# Designing a minibinder against UPF0179 protein EF808_00125

The target is the archaeal UPF0179 protein EF808_00125.

Target sequence: MLTLIGESMAKKGMKFIFEGADNENCVKCKLRFTCSTNLEKGRVYEVIDVKKTKHYCPKEDAYVQLVEIVEPTLEMAVASRRAIEGMTFEYEPPCSRARCRYRDECVPPGVARGEKVRITRILGPLECPEGPKKRVEIVRI

Starting binder: GRYYELKSPYFKVILIDREDDPENYKIFIKVFKKLLKKEKELKFLKRNKFYFKLKGGSSIFITPLKKQ

Computed backbone of the complex, before any changes:
């Protein structure tokens, strides 16, 4: 899939969380079907190729770069008893602690509460005082 | 693992270093300095949060600061 991002961020392997378009300025933009409406707010994308094509964005007074993107596999921490390759579940944060050193692993970008996911690989243990967890790779389904 | 943060008026850069590797810190500083030279473009980036992986599962996050 193709999209447009700021040229300074257009690097192979770069990931981003799409935060949505500016409704007033981007709705009227001639590039909107490549730049914003083809993406879903809150999802993670990864740049897999950088194209030479650039477009000027007059709203930002800057160039945007054409890139090829995919939705990557994501990493998260899950309770060890759930850490089974192929297991599907609806995502829910594994505990209620808001200030935790592992929060970015338990509440990763790109997955919302209630979304269905499949575990694709077990990565290793995570020592959590709230109970045993494992790091896993997932895909949304 | 260690957490590092650097801020400008328009963005912050965060290193989550699972390896305690000095090379990860050097990359983190280099990224922050490089982005400071391009602050105008980073205003456009306020609509996206960017990150990339380092060796061993460490990550660098580039997050716009929301001041309007």
């Amino acid at each position: 899939m193709l999209t447009l991002i700021g040229e300074s961020m257009a690097k192979k392997g770069m990931k981003f969380i799409f935060e949505g378009a500016d409704n007033e300025n981007c709705v009227k933009c001639k590039l909107r079907f490549t730049c914003s409406t083809n993406l879903e707010k809150g999802r993670v994308y990864e740049v897999i190729d950088v194209k030479k094509t650039k477009h000027y964005c007059p709203k930002e007074d800057a160039y945007v770069q054409l890139v090829e993107i995919v939705e990557p596999t994501l990493e998260m921490a899950v309770a060890s008893r759930r850490a089974i390759e192929g297991m599907t579940f609806e995502y829910e944060p594994p505990c209620s602690r808001a200030r935790c050193r592992y929060r970015d692993e338990c509440v990763p970008p790109g997955v919302a509460r209630g979304e269905k996911v499949r575990i694709t690989r077990i990565l290793g243990p995570l020592e959590c005082p709230e109970g045993p967890k494992k790091r896993v790779e997932i895909v949304r389904i | 693992g260690r957490y590092y943060e650097l801020k400008s008026p328009y963005f912050k850069v965060i290193l989550i270093d699972r390896e305690d590797d000095p090379e990860n810190y050097k990359i983190f500083i280099k990224v922050f300095k490089k982005l400071l030279k391009k602050e105008k473009e980073l205003k456009f980036l306020k609509r996206n949060k960017f990150y990339f992986k380092l060796k061993g599962g460490s990550s660098i996050f580039i997050t716009p600061l929301k001041k309007q």

All structures and effects on binding here are computed predictions, plausible perhaps, but never measured.

## 1. What follows from changing the binder's phenylalanine 44 to methionine and phenylalanine 50 to serine?

Loop residue Phe44 rests against the target's Cys57, Glu60 and Val64, and strand residue Phe50 against its Met9, Met14 and Phe16. Computed binding goes down, so the starting design remains the parent, the best so far. Met44 only grazes target Lys59, and Ser50 keeps just Met14. Lost hydrophobic contact probably explains this, though neither substitution is isolated.

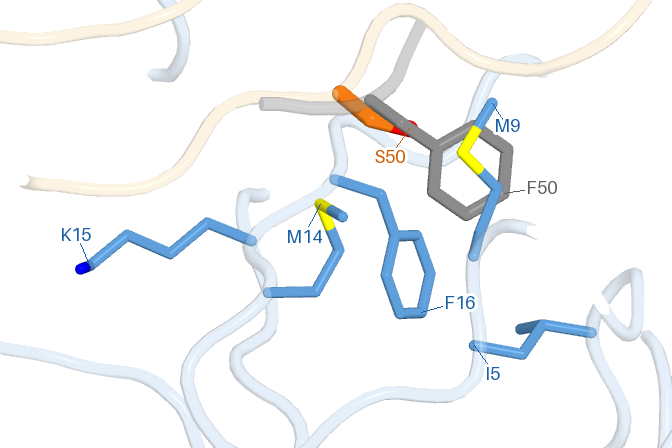
Phenylalanine 50 (gray) to serine (orange), with target Met9, Met14 and Phe16 (blue). Each close-up shows one of several predicted models, with close polar atoms joined by dashes; the text goes by what most predictions agree on, which may be fewer bonds.

## 2. What about lysine 43 to glutamate with isoleucine 62 to leucine?

The binder's Lys43, in a loop, brushes target Glu60, while its strand residue Ile62 meets target Met9. Computed binding is about level, and the parent stays. Both new residues keep those contacts, which may explain the tolerance.

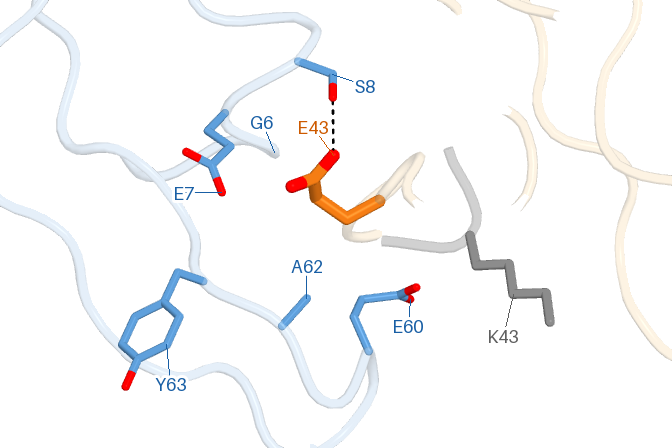
Lysine 43 to glutamate near target Glu60, with the old binder overlaid on the new pose.

## 3. How does phenylalanine 50 to isoleucine fare?

Binder Phe50 lies against target Met9, Met14 and Phe16. The substitution is computed to be strongly unfavorable and is dropped. The variant cannot be placed reliably on the target, suggesting that this patch needs a particular shape as well as hydrophobicity.

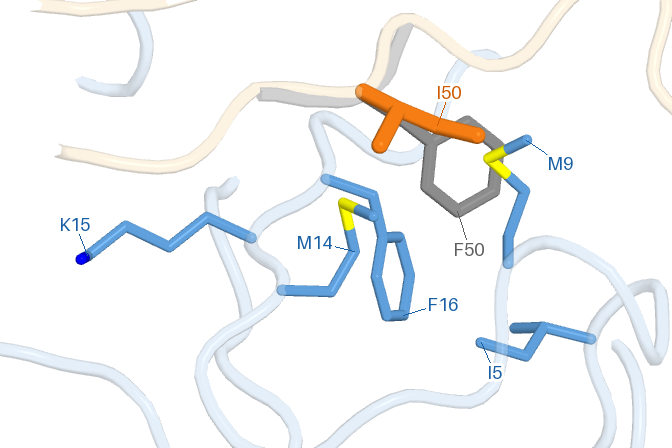
Phenylalanine 50 to isoleucine, laid onto the parent's pose beside target Met9, Met14 and Phe16.

## 4. What does lysine 34 to leucine do?

On the binder's helix, Lys34 sits near the target's likewise positive Lys11. Computed binding hardly moves, so the parent stays. Leu34 makes no lasting target contact, and the repulsion it removes is presumably minor.

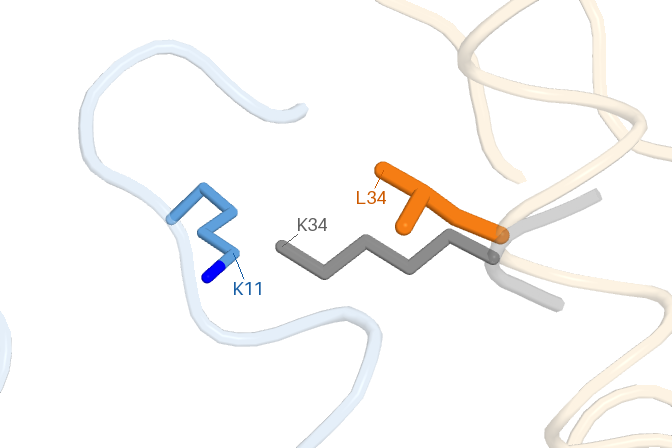
Lysine 34 to leucine, with target Lys11.

## 5. What comes of lysine 53 to phenylalanine with isoleucine 62 to methionine?

From the binder's strands, Lys53 forms a salt bridge with target Glu75 and Ile62 touches target Met9. Computed binding goes down sharply, and the pair is discarded. No dependable pose emerges, so losing the charge pair is only a possible cause.

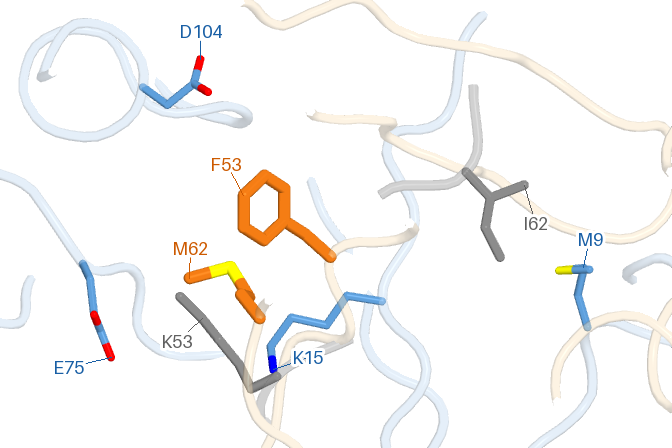
Lysine 53 to phenylalanine and isoleucine 62 to methionine on the parent's pose, with target Met9 and Glu75.

## 6. How do lysine 46 to arginine and lysine 67 to asparagine fare?

Both lysines sit in binder loops without steady target contact. The pair is computed to be favorable, giving a new parent. Arg46 merely skims target Glu60 and Asn67 finds no steady partner, so the contacts do not explain the gain.

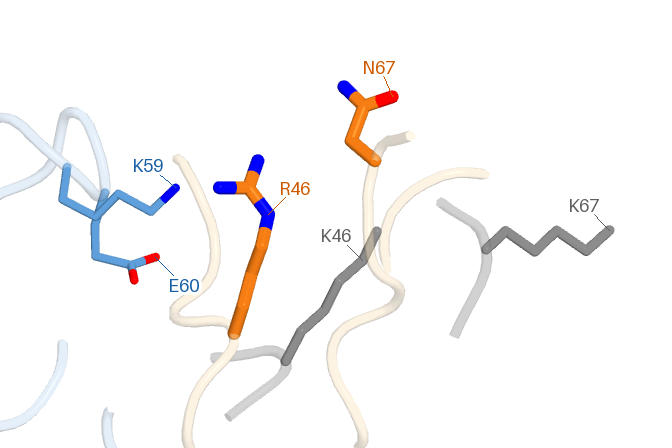
Lysine 46 to arginine and lysine 67 to asparagine, with target Lys59 and Glu60.

## 7. What happens with lysine 49 to arginine?

The binder's loop residue Lys49 lies against target Ile17 and Glu19, sharing a backbone hydrogen bond with Ile17. Computed binding goes up, and the substitution is kept. Arg49 retains the Ile17 contacts and forms a salt bridge with Glu19, perhaps helped in this pose by its longer reach.

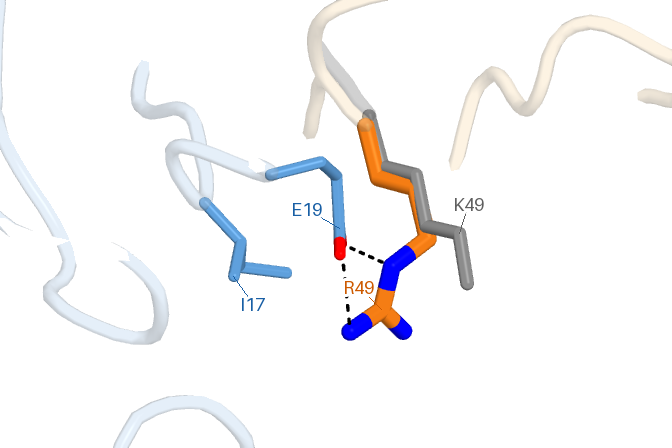
Lysine 49 to arginine, with target Ile17 and Glu19.

## 8. And lysine 43 to arginine?

Binder Lys43 lightly contacts target Glu60 and Asp61. The substitution is computed to be unfavorable and is left behind. Arg43 still only brushes Glu60, and the contacts offer no clear reason.

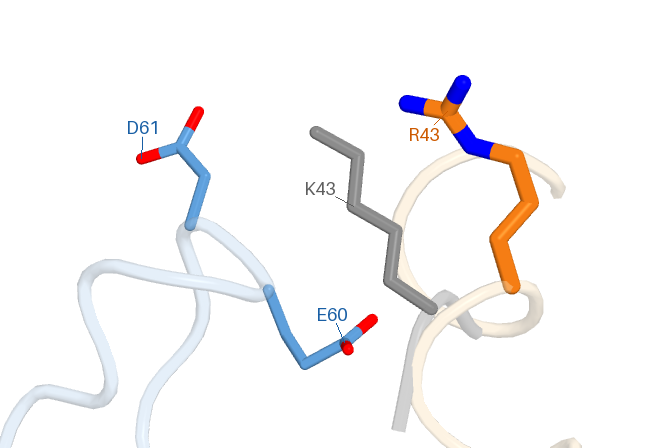
Lysine 43 to arginine, with target Glu60 and Asp61.

## 9. What follows from leucine 42 to isoleucine with tyrosine 51 to tryptophan?

The binder's loop residue Leu42 grazes target Ser8 and Met9. Its strand residue Tyr51 pairs backbones with target Lys15 and rests against Lys15, Ile17, Val44 and Pro109. Computed binding goes up, and both substitutions join the parent.

Ile42 settles against Ser8, while Trp51 keeps tyrosine's contacts and adds target Phe16. The pose shifts, giving binder Arg46 and Arg47 hydrogen bonds to target Glu19 and Thr3, respectively. The larger ring may cover this mostly nonpolar surface better, but either substitution could be responsible.

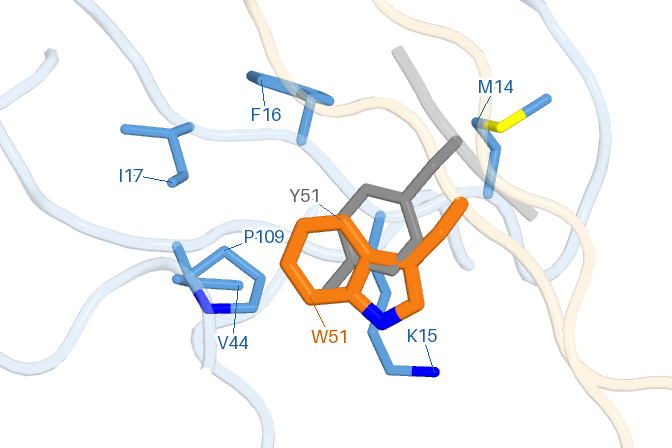
Tyrosine 51 to tryptophan, with target Lys15, Phe16, Ile17, Val44 and Pro109.

## 10. What about phenylalanine 50 to histidine with lysine 53 to isoleucine?

Binder Phe50 covers target Met9, Met14 and Phe16, and binder Lys53 pairs with target Glu75. This round is computed to be strongly unfavorable, and the parent stands. In a shifted pose, His50 keeps the same neighbors, while binder positions 53 and 18 both lose salt bridges to Glu75. Those losses, or a polar ring on a greasy patch, may be the cause.

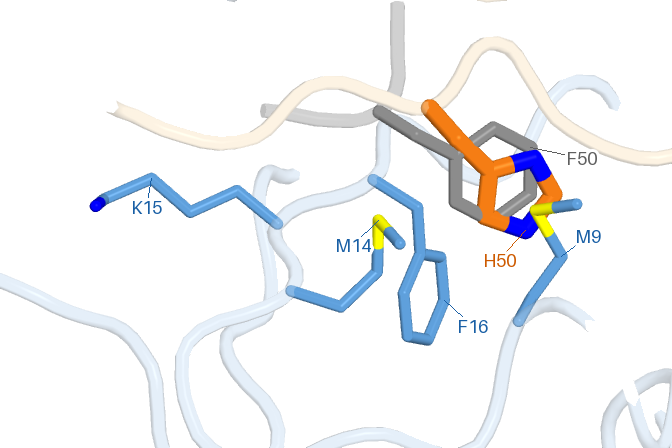
Phenylalanine 50 to histidine, with target Met9, Met14 and Phe16.

## 11. What do arginine 46 to leucine and asparagine 48 to glutamine do?

In the binder's loop, Arg46 hydrogen-bonds to the target backbone at Glu19 and Gly20 and touches Asp22. Binder Asn48 bonds to target Ile17 and Glu19. Computed binding goes down steeply, and neither substitution is kept. Leu46 loses steady contact and Gln48 makes only glancing ones, suggesting that this hydrogen-bond network matters.

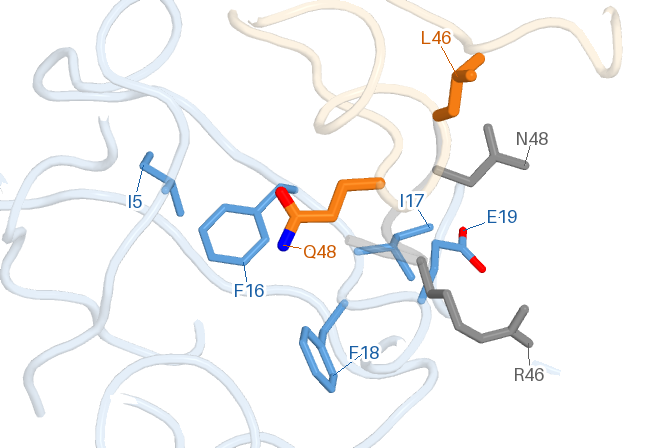
Arginine 46 to leucine and asparagine 48 to glutamine near target Ile17 and Glu19, with the old binder overlaid on the new pose.

## 12. How does arginine 49 to asparagine fare?

Binder Arg49 now touches target Ile17 and Pro109 and forms a salt bridge with Asp104. The substitution is computed to be roughly neutral, and the parent keeps arginine. Asn49 retains only Ile17, so that bridge seems dispensable.

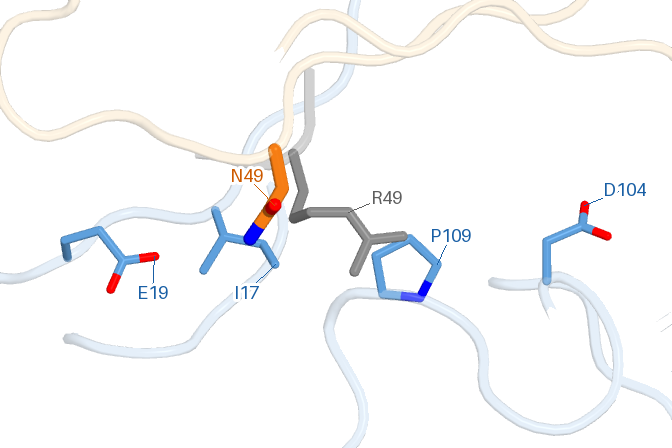
Arginine 49 to asparagine, with target Ile17, Asp104 and Pro109.

## 13. What comes of lysine 43 to tyrosine with leucine 45 to tyrosine?

In the binder's loop, Lys43 meets target Glu60 and Ala62, and Leu45 nestles among target Ile5, Glu60 and Val64. The pair is computed to be very unfavorable and is dropped. Tyr43 has no steady contact and Tyr45 just grazes target Cys26. Tyrosine may be too bulky for leucine's site, though the two effects cannot be separated.

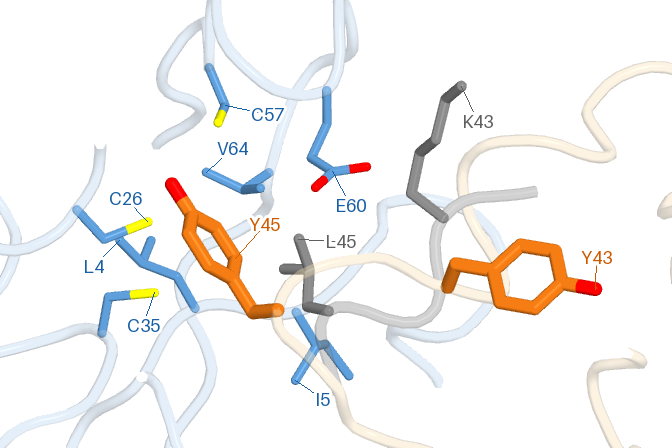
Lysine 43 to tyrosine and leucine 45 to tyrosine, with target Ile5, Cys26, Glu60 and Val64.

## 14. What about arginine 49 to methionine with isoleucine 62 to leucine?

Binder Arg49 contacts target Ile17, Asp104 and Pro109, and binder Ile62 meets target Met9. Computed binding goes down, leaving the parent in place. Met49 lies against target Ile17 and Glu19, and Leu62 scarcely reaches Met9. Binder Arg46 and Arg47 lose hydrogen bonds, a likelier cause than the missing charge, given round 12.

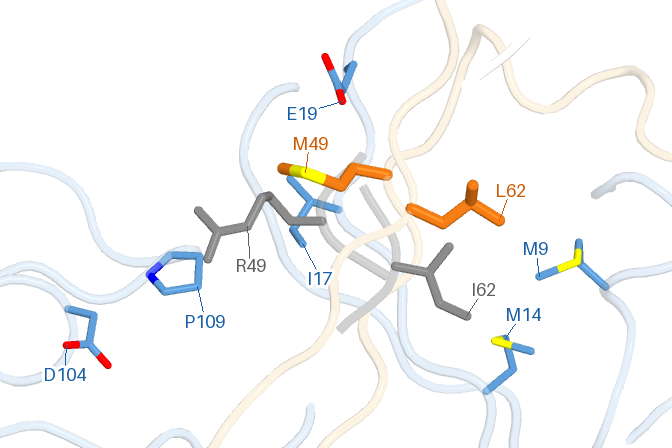
Arginine 49 to methionine and isoleucine 62 to leucine, with target Met9, Ile17 and Glu19.

## 15. And arginine 49 to isoleucine with phenylalanine 50 to methionine?

Binder Arg49 reaches target Ile17, Asp104 and Pro109, while its neighbor Phe50 covers target Met9, Met14 and Phe16. Computed binding goes far down, and both substitutions are discarded. Ile49 meets target Ile17 and Glu19, and Met50 keeps the ring's partners, but the pose shifts and binder Arg46 and Arg47 again lose hydrogen bonds. The disturbed loop and missing ring may both contribute.

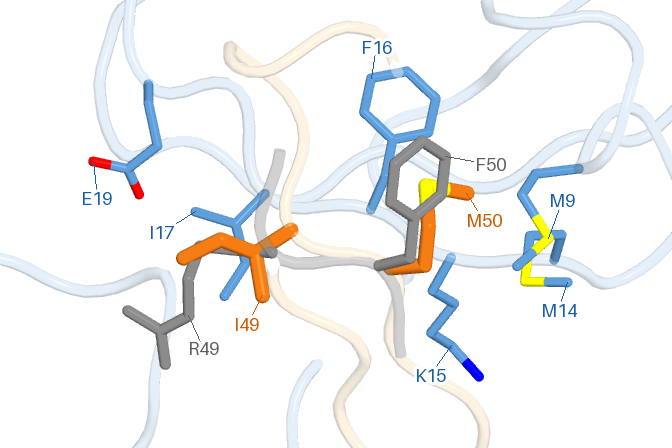
Arginine 49 to isoleucine and phenylalanine 50 to methionine near target Met14, Phe16 and Ile17, with the old binder overlaid on the new pose.

## 16. What do arginine 18 to lysine and lysine 53 to asparagine do?

The binder's loop residue Arg18 forms salt bridges with target Glu75 and Glu105, beside target Arg135. Binder Lys53 also pairs with Glu75. The round is computed to be unfavorable, so the parent stays. Lys18 only brushes Glu105 and Asn53 skims target Lys15, pointing to the lost salt bridges as the likely cost.

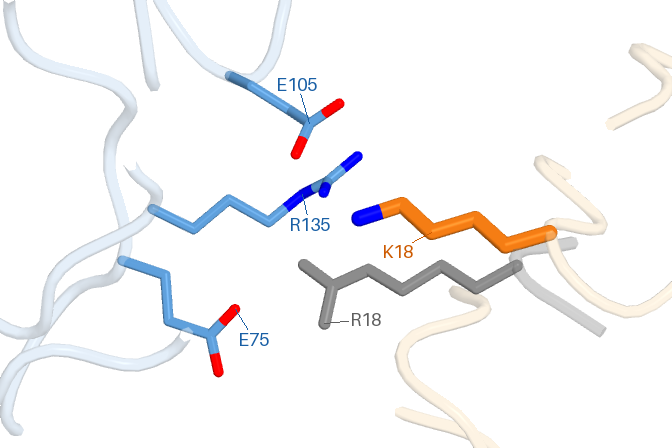
Arginine 18 to lysine, with target Glu75, Glu105 and Arg135.

## 17. How do lysine 43 to tyrosine and arginine 47 to glutamate fare?

Binder Lys43 touches target Glu60 and Ala62. In the same loop, Arg47 hydrogen-bonds to target Thr3 and the backbones of Leu4 and Cys35, and lies against Phe16 and Phe18. Computed binding goes down, and the pair is not kept. The pose shifts, with Tyr43 retaining Glu60 and Glu47 only Phe16. Glutamate, shorter and negative, probably cannot replace arginine as a hydrogen-bond donor.

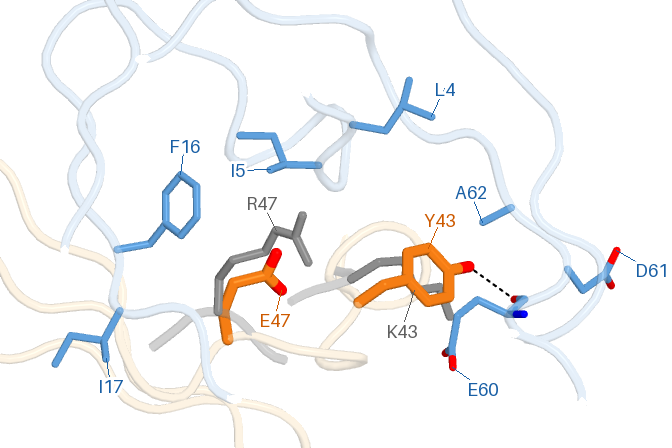
Lysine 43 to tyrosine and arginine 47 to glutamate, with target Leu4, Phe16 and Glu60.

## What does this target want from a binder?

The best design comes from round 9, with a confidently modelled interface and predicted binding far better than the start's. It carries leucine 42 to isoleucine, lysine 46 to arginine, lysine 49 to arginine, tyrosine 51 to tryptophan and lysine 67 to asparagine.

Final binder: GRYYELKSPYFKVILIDREDDPENYKIFIKVFKKLLKKEKEIKFLRRNRFWFKLKGGSSIFITPLKNQ

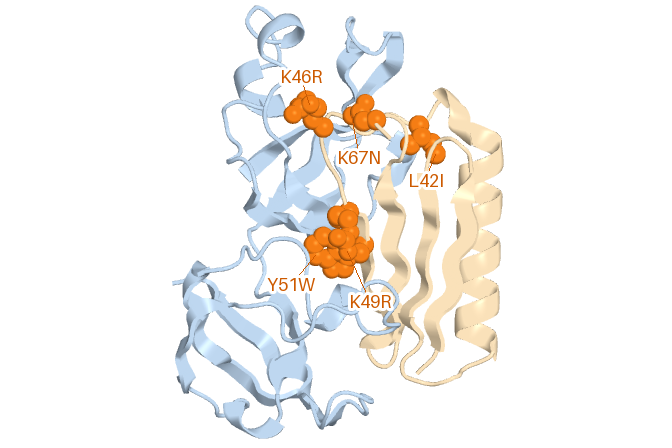
The final complex, with the target pale blue, the binder pale orange and substituted side chains as orange spheres.

The predictions favor an aromatic center on the binder's strand: Phe50 against target Met9, Met14 and Phe16, and Trp51, introduced together with Ile42, across target Lys15 to Ile17, Val44 and Pro109. In the preceding binder loop, they favor aliphatic Leu45 and the hydrogen-bonding Arg46, Arg47 and Asn48. The binder's positive Arg18 and Lys53 complement the acidic target patch of Glu75 and Glu105. Most of these preferences are inferred from paired substitutions.

The predictions argue most clearly against replacing binder Phe50, even with another hydrophobic residue. They also disfavor stripping the loop's hydrogen bonds, putting tyrosines at both 43 and 45, or giving up the salt bridges from 18 and 53 together. Binder position 34 tolerates leucine, and position 49 does about as well with asparagine as with arginine.